A methionine on a helix of shikimate kinase from Nitratidesulfovibrio offers a long, flexible, nonpolar side chain to the nanobody considered here. Around it lie leucines, a threonine, a glutamate and neighboring loops.

The target sequence is: MSGSTGKDRFDTSGFVMRKQDVGDANATMTVSRAGRRPPFDPAAERIVILGLPGSGRRQLAELVAQRFGMQAATPDDDAAPEVVTELCCRTGLVLAAPVSAVRDEHLRACLRDGARVFYMMTNPVRLAAELGLSGEVGEKFCREALELETLSMGVLHFLLPDGRTPEQLVVNVCESLGVA

The starting nanobody is: EVQLLESGGGEVQPGGSLRLSCAASGFTFSVALLSWYRQAPGKQREWVSTINPYNVTGYAESVKGRFTISRDNAKNTLYLQMSSLRAEDTAVYYCAAIAYDADPDDNPDGQPKDYWGQGTLVTVKP

In silico complex, binder last:
């Protein structure tokens, strides 16, 4: 049931095979070598935090906003696309976007453009268990999560590791942005 | 340089089994989203299976229960165990990844990219 755009991502036409040095399994590290951006400016920029339902993305967004003196926007998982689009026009903002927004090609571009996008890696099996989902319903949750993760890989800049407290993740965000 | 090198294809009788391997290098394997696709003669490439870093798996309905995807992060290798093979499983099987390239000079935006192997042929005799 994935959209036609999901299958087109793996078509070899138009893809470029390139070499890069990203390091090891800690891909949550800042890509600071060849991909260096201007120094992070909280007043001029937007941070976007993506994550599956139950990942803690809203809590992280509030902590990051507090750390940088930015405003937090934490719309609900079912927020209308228009709400997300309007928030993507702002600077000085930490946006905890619903991950379902990545299903819309236009929203993917809005989330990415002018922003530093973080994706919270979360174990979908664990989340399904915490939500009391089992059997076929739990399997469907995990397949949908896998689909959303696939789409998010085309939007995100940084991965944040699972198994850390929100306070620890703020440190990872700072490291990714090159800020002490 | 990113490389995805499939192996393990060949001819097999109906009902037989094969194990495909995909040796990977040049990207951060442990956080990669890894997939198998296949393309039968005269058909479009179709999704077979995907596995994420937490070993959450998805399968096309046509292969569910017969194929098993797995990954070995220590060996940077993706596998597809195929059993109960049928003539309609005849195809070139491709390894694919969404991953961060290991060379940051080739990825200035720091975003993951899509990578494909060259494929390995599986033929199930009629």
């Amino acid at each position: 049931m994935s959209g036609s755009t999901g299958k087109d991502r793996f078509d070899t036409s138009g893809f470029v095979m390139r070499k890069q040095d990203v390091g090891d399994a800690n891909a949550t590290m800042t890509v600071s070598r060849a991909g260096r951006r201007p120094p992070f400016d909280p007043a001029a920029e937007r941070i976007v935090i993506l994550g599956l339902p139950g990942s803690g993305r809203r809590q992280l967004a509030e902590l990051v906003a507090q750390r940088f003196g930015m405003q937090a926007a934490t719309p609900d998982d079912d927020a209308a696309p228009e709400v997300v689009t309007e928030l993507c026009c702002r600077t000085g903002l930490v946006l905890a976007a619903p991950v379902s927004a990545v299903r819309d090609e236009h929203l993917r571009a809005c989330l990415r453009d002018g922003a530093r996008v973080f994706y919270m890696m979360t174990n979908p099996v664990r989340l399904a268990a915490e939500l009391g989902l089992s059997g076929e319903v739990g399997e469907k949750f995990c397949r949908e999560a896998l689909e959303l993760e696939t789409l998010s890989m085309g939007v995100l800049h940084f991965l944040l590791p699972d198994g850390r407290t929100p306070e620890q993740l703020v440190v990872n965000v700072c490291e990714s942005l090159g800020v002490a | 340089e990113v490389q995805l090198l499939e192996s393990g294809g060949g001819e097999v009788q109906p009902g037989g089994s094969l194990r495909l391997s995909c040796a990977a290098s040049g990207f951060t394997f442990s956080v990669a989203l890894l997939s198998w696709y296949r393309q039968a003669p005269g058909k479009q490439r179709e999704w077979v299976s995907t596995i994420n870093p937490y070993n959450v798996t998805g399968y096309a309905e046509s292969v569910k229960g017969r194929f098993t995807i797995s990954r070995d992060n220590a060996k940077n290798t993706l596998y597809l165990q195929m059993s109960s093979l049928r003539a309609e499983d005849t195809a070139v099987y491709y390894c694919a990844a969404i991953a961060y390239d290991a060379d940051p000079d080739d990825n200035p935006d720091g975003q993951p990219k899509d990578y494909w192997g060259q494929g390995t042929l599986v033929t199930v005799k009629p």

Every complex described here is a prediction, and every effect on binding is computed from it rather than measured. Residues are numbered sequentially along each chain, not by an antibody convention. Each mutant is built on and compared with the current lead, initially the starting nanobody.

## Tyr54 to Lys

What happens when Tyr54, in the nanobody's CDR2, becomes Lys? Predicted affinity decreases. The tyrosine lies against the target's Met121, Thr122, Asn123 and Asp162, whereas the lysine meets Leu146 in a differently docked complex. A flexible, charged chain is probably a poor replacement for a broad ring against these loops.

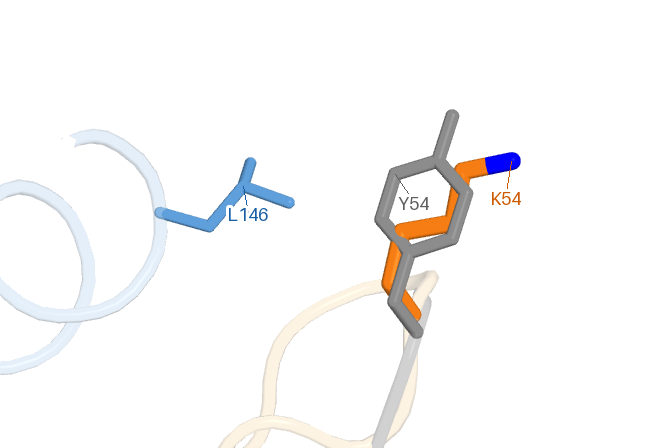
Tyr54 to Lys near target Leu146, with the old binder laid onto the new pose, the old side chain gray, the new one orange and target residues blue. Each close-up shows one of several predicted models, with close polar atoms joined by dashes; the text goes by what most predictions agree on, which may be fewer bonds.

## Leu33 to Ile

Can exchanging isomers, Leu33 to Ile in CDR1, make a difference? Predicted affinity increases greatly, and this mutant becomes the current lead. Leucine touches the target's Thr150, while isoleucine also reaches Glu149 and Met153 on the same helix. Branching closer to the backbone seems to fit this surface better. As the nanobody settles, its Tyr54 also gains a hydrogen bond to target Asp162, so some of the benefit may arise there.

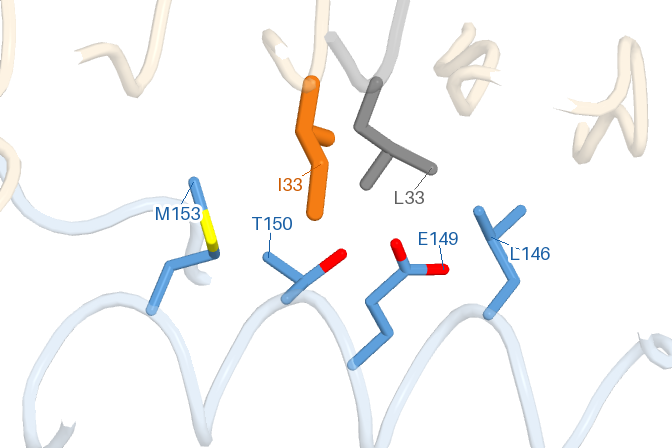
Leu33 to Ile beside target Leu146, Glu149, Thr150 and Met153.

## Tyr100 to Phe

How does CDR3 respond to losing a hydroxyl through Tyr100 to Phe? The mutant is predicted to bind more tightly and takes over as lead. The ring keeps its contacts with the target's Leu156 and Leu159, giving up one with target Val31 and a hydrogen bond to the backbone of His157. A wholly nonpolar ring plausibly suits the leucines, and a hydrogen bond may be worth little when its partners must first shed water.

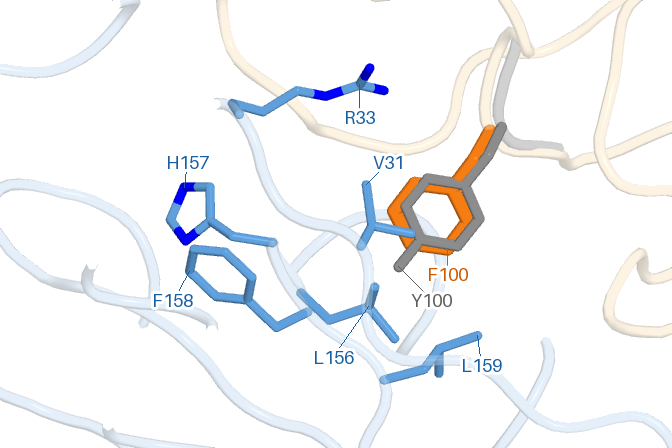
Tyr100 to Phe among target Val31, Leu156, His157 and Leu159.

## Tyr54 to Phe, Gln111 to Gly

What if Tyr54 to Phe is combined with Gln111 to Gly in CDR3? Predicted affinity is essentially unchanged, and the lead stays. Phenylalanine still covers the target from Met121 to Pro124 and touches Asp162, though without the hydrogen bond. Glycine gives up glutamine's hydrogen bonds to target His157 and the Val155 backbone, and only grazes Leu156 and His157. These bonds appear dispensable, although the two substitutions could be offsetting each other.

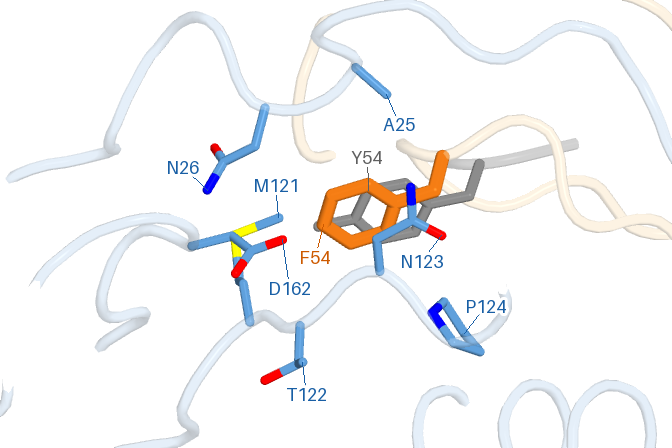
Tyr54 to Phe with target Met121, Thr122, Asn123, Pro124 and Asp162.

## Ser30 to Val

Does Ser30 to Val in CDR1 alter binding? The substitution is predicted to be tolerated, with no gain, and is not kept. Neither residue makes a lasting contact with the target, so the added nonpolar surface apparently has no partner.

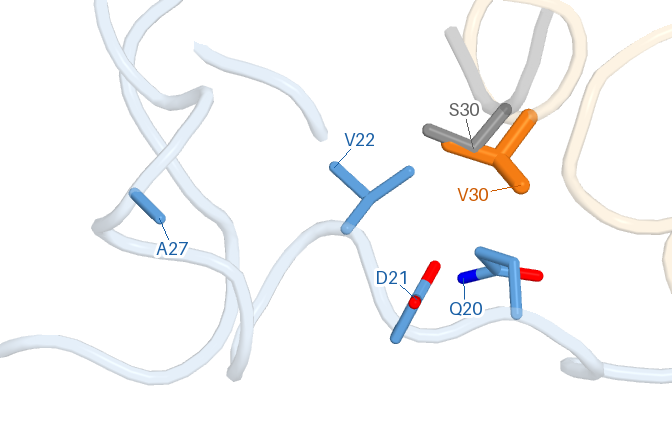
Ser30 to Val, shown with target Gln20, Asp21, Val22 and Ala27.

## Tyr54 to Trp

And a larger ring, Tyr54 to Trp? This mutant is predicted to bind more weakly. Tryptophan touches the same target residues but makes no hydrogen bond to Asp162, and the nanobody's neighboring Pro53 loses contact with target Met121. Since the phenylalanine double mutant lacks that bond at no apparent cost, bulk is the likelier problem.

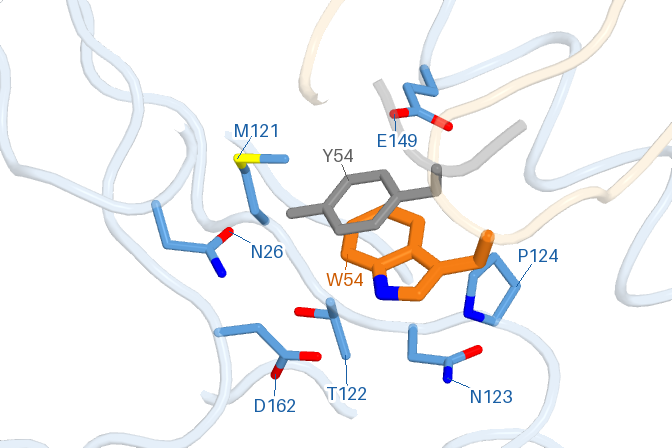
Tyr54 to Trp beside target Met121, Thr122, Asn123, Pro124 and Asp162.

## Pro112 to Leu

What follows from Pro112 to Leu in CDR3? Predicted affinity decreases sharply. Proline rests against the target's Met153 and Leu156, and leucine retains only Met153. The nanobody's Val31 also parts from target Met121, and its Gln111 no longer lies against His157. Proline's ring restricts the backbone, so it may hold CDR3 in a shape that fits this surface.

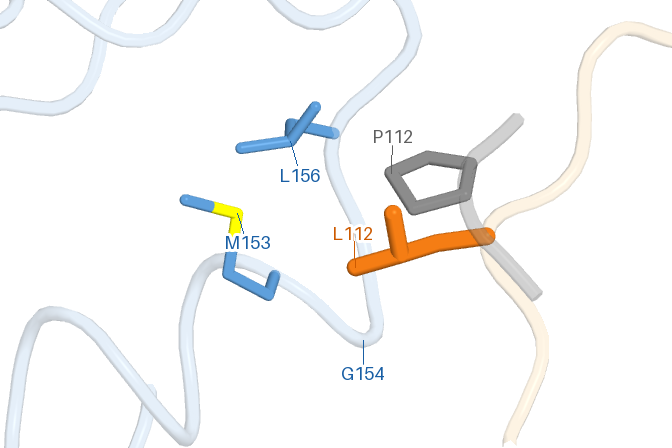
Pro112 to Leu with target Met153, Gly154 and Leu156.

## Pro53 to Ser, Asp101 to Pro

Suppose Pro53 to Ser in CDR2 comes with Asp101 to Pro in CDR3: what then? The pair is predicted to be advantageous, and both pass into the current lead. The contacts do not explain why. Serine only brushes target Met121, against which proline sits firmly, the nanobody's Val31 loses Met121 too, and position 101 has no regular partner before or after. A change in loop shape or stiffness is possible, but neither substitution can be credited alone.

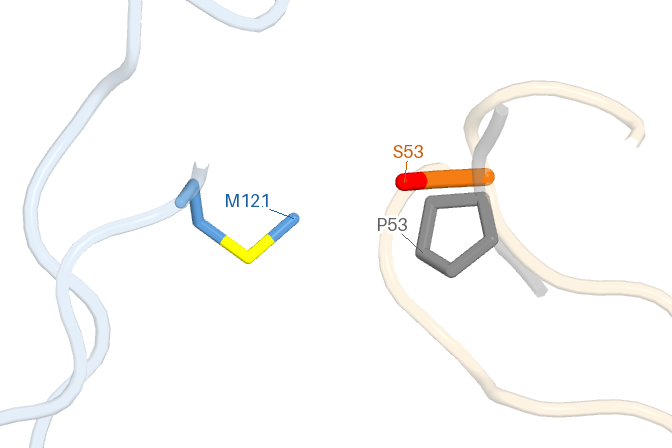
Pro53 to Ser next to target Met121.

## Pro112 to Leu in a new background

With those loops altered, how does Pro112 to Leu fare? It is again predicted to be severely damaging. This time leucine keeps both target contacts, Met153 and Leu156, but the nanobody's Gln111 loses its hydrogen bond to the backbone of target Val155. Touching the same residues is evidently not enough, which supports a role for proline's geometry.

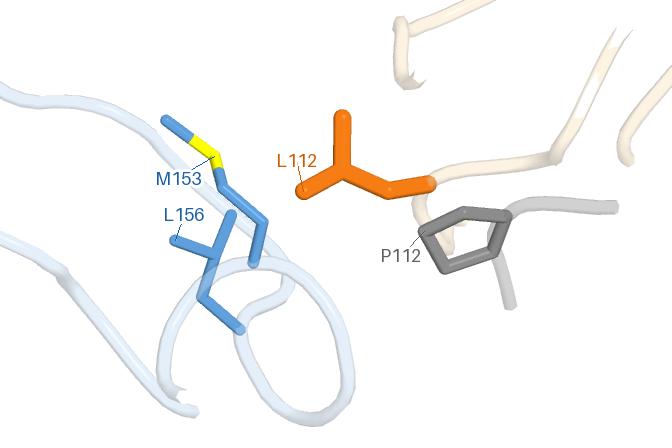
Pro112 to Leu beside target Met153 and Leu156.

## Ser30 to Arg, Tyr59 to Arg

What does positive charge do, added as Ser30 to Arg in CDR1 and Tyr59 to Arg in CDR2? Predicted binding stays about level, and neither is retained. Position 30 remains free of the target, and position 59 loses only a glancing contact with target Ser13. The nanobody docks differently, yet neither arginine finds a consistent partner.

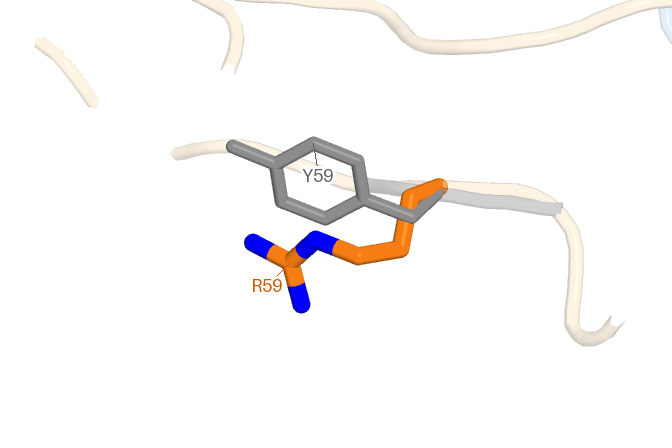
Tyr59 to Arg, with the old binder laid onto the new pose and no target residue near enough to draw.

## Gln111 to Ser

How about a shorter polar side chain in CDR3, Gln111 to Ser? Predicted affinity hardly moves, so the lead keeps glutamine. Glutamine lies against the target's Arg112 and His157 and hydrogen bonds to the Val155 backbone. Serine bonds instead to Arg112 and the Leu156 backbone, while the nanobody's Asp109 gains a salt bridge to that same arginine. One polar arrangement seems to be worth about as much as the other.

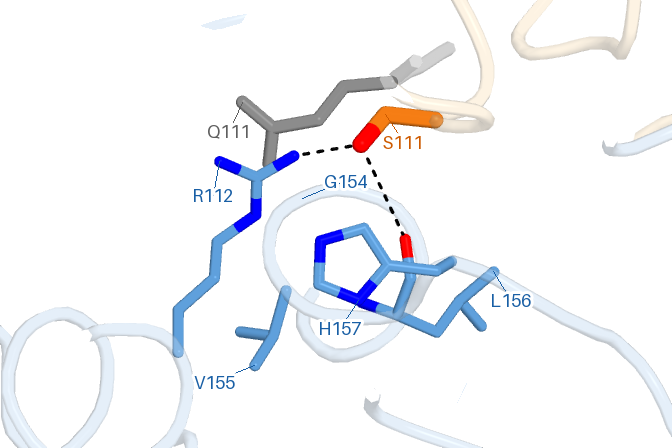
Gln111 to Ser among target Arg112, Val155, Leu156 and His157.

## Ala97 to Trp, Asp114 to Ile

What comes of making CDR3 more hydrophobic with Ala97 to Trp and Asp114 to Ile? Weaker binding is predicted. Neither original residue engages the target consistently in the lead, whereas tryptophan meets target Lys19 and isoleucine meets Phe15. These contacts come with a different docking arrangement, which may fit less well overall. The cost cannot be assigned to either substitution alone.

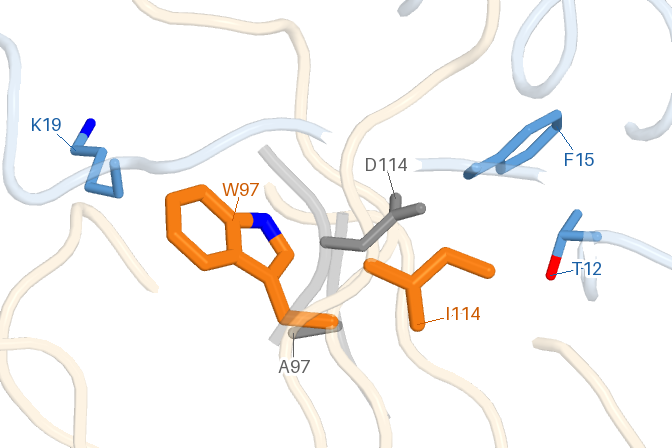
Ala97 to Trp and Asp114 to Ile with target Thr12, Phe15 and Lys19, the old binder laid onto the new pose.

## Thr57 to Ile

Does Thr57 to Ile in CDR2 change the picture? It is predicted to be tolerated without benefit, and the lead stands. Both side chains only skim the target's Leu146, so the extra hydrocarbon is probably too peripheral to be usefully buried.

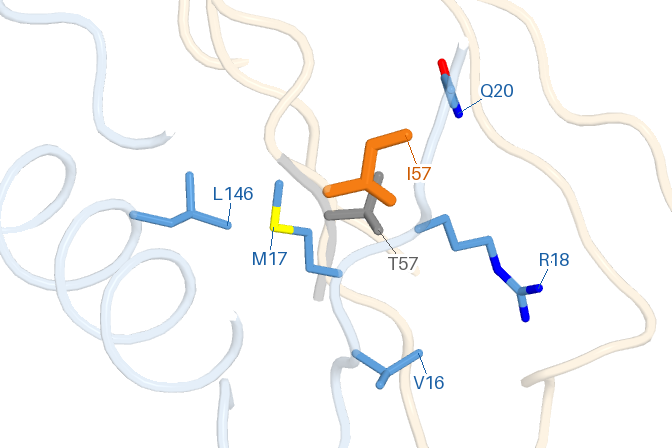
Thr57 to Ile, shown with target Val16, Met17, Arg18, Gln20 and Leu146.

## Pro112 to Val

What about Pro112 to Val, closer to proline in size? Predicted affinity decreases, though less steeply than with leucine. Valine preserves the contacts with target Met153 and Leu156, but the nanobody's Phe100 loses target His157, and its Gln111 loses the bond to the Val155 backbone. A compact side chain may limit the disturbance while still failing to reproduce proline's hold on the loop.

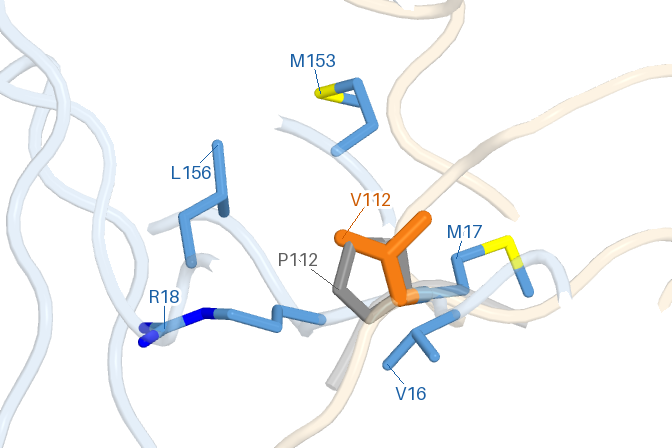
Pro112 to Val with target Met153 and Leu156, along with Val16, Met17 and Arg18.

## Ser30 to Lys, Pro108 to Gly

Where do Ser30 to Lys in CDR1 and Pro108 to Gly in CDR3 leave the design? It is predicted to bind about as tightly as the lead, and neither is carried forward. Lysine picks up a contact with target Ala25, and glycine drops proline's faint one with Arg33. Both contacts look marginal, and unless the effects cancel, this proline matters less than the nanobody's Pro112.

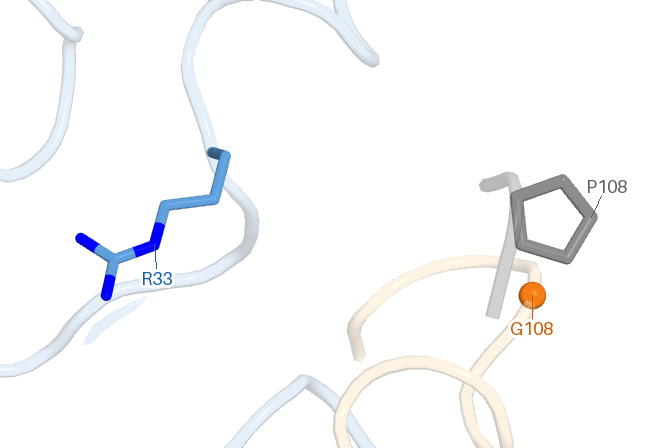
Pro108 to Gly near target Arg33.

## Val56 to Glu

How does the interface take Val56 to Glu in CDR2? The mutant is predicted to bind far more weakly. Valine nestles among the target's Pro124, Cys142 and Leu146. Glutamate keeps only Pro124, and the nanobody's Thr50 loses Leu146 as well. The likely cause is a carboxylate placed on a nonpolar patch that cannot repay the cost of removing its water.

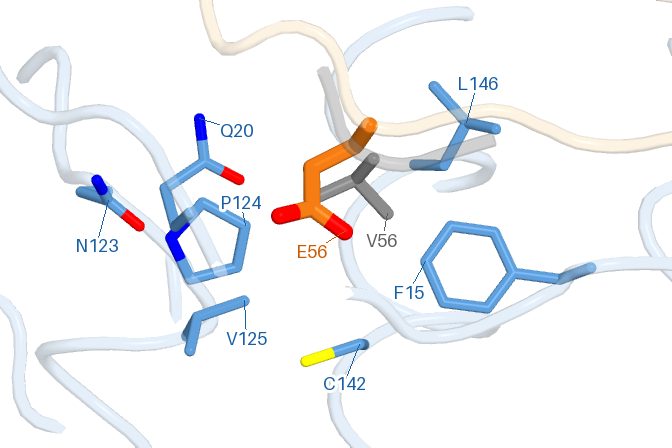
Val56 to Glu among target Pro124, Val125, Cys142 and Leu146.

## What the predictions favor

The best design combines Leu33 to Ile, Pro53 to Ser, Tyr100 to Phe and Asp101 to Pro. It is predicted to bind far more tightly than the starting nanobody, and its interface is modelled with confidence.

Its sequence is: EVQLLESGGGEVQPGGSLRLSCAASGFTFSVAILSWYRQAPGKQREWVSTINSYNVTGYAESVKGRFTISRDNAKNTLYLQMSSLRAEDTAVYYCAAIAFPADPDDNPDGQPKDYWGQGTLVTVKP

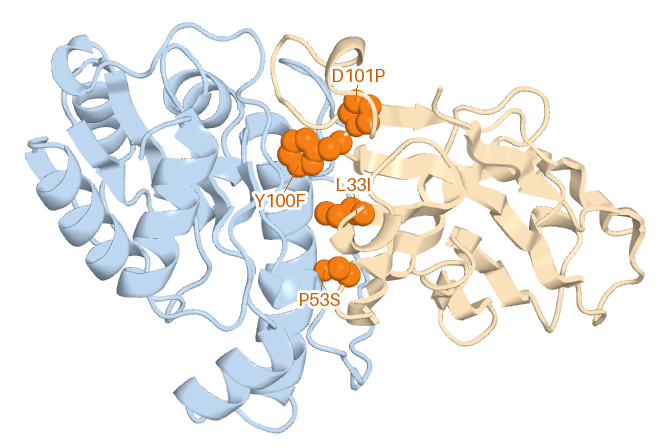
The whole final complex, with the target pale blue, the nanobody pale orange and the side chains that differ from the start as orange spheres.

Along the target's helix, the predictions favor compact nonpolar side chains: the binder's Ile33 against Glu149, Thr150 and Met153, and its Val56 against Cys142, Leu146 and the nearby Pro124. The binder's Asn52 adds a hydrogen bond to Glu149, though no mutant tests its worth. In CDR3 they favor proline at 112, against target Met153 and Leu156, and phenylalanine at 100, against Leu156, His157 and Leu159. Binder position 54 is best served by a tyrosine-sized ring over the target loop from Met121 to Pro124, and Ser53 and Pro101 are supported only as a pair.

Binder positions 30, 57, 59, 108 and 111 accept the substitutions tried with little predicted effect. The changes to avoid, on these predictions, are lysine or tryptophan at 54, a negative charge at 56, replacement of Pro112, and large hydrophobic residues introduced together at 97 and 114.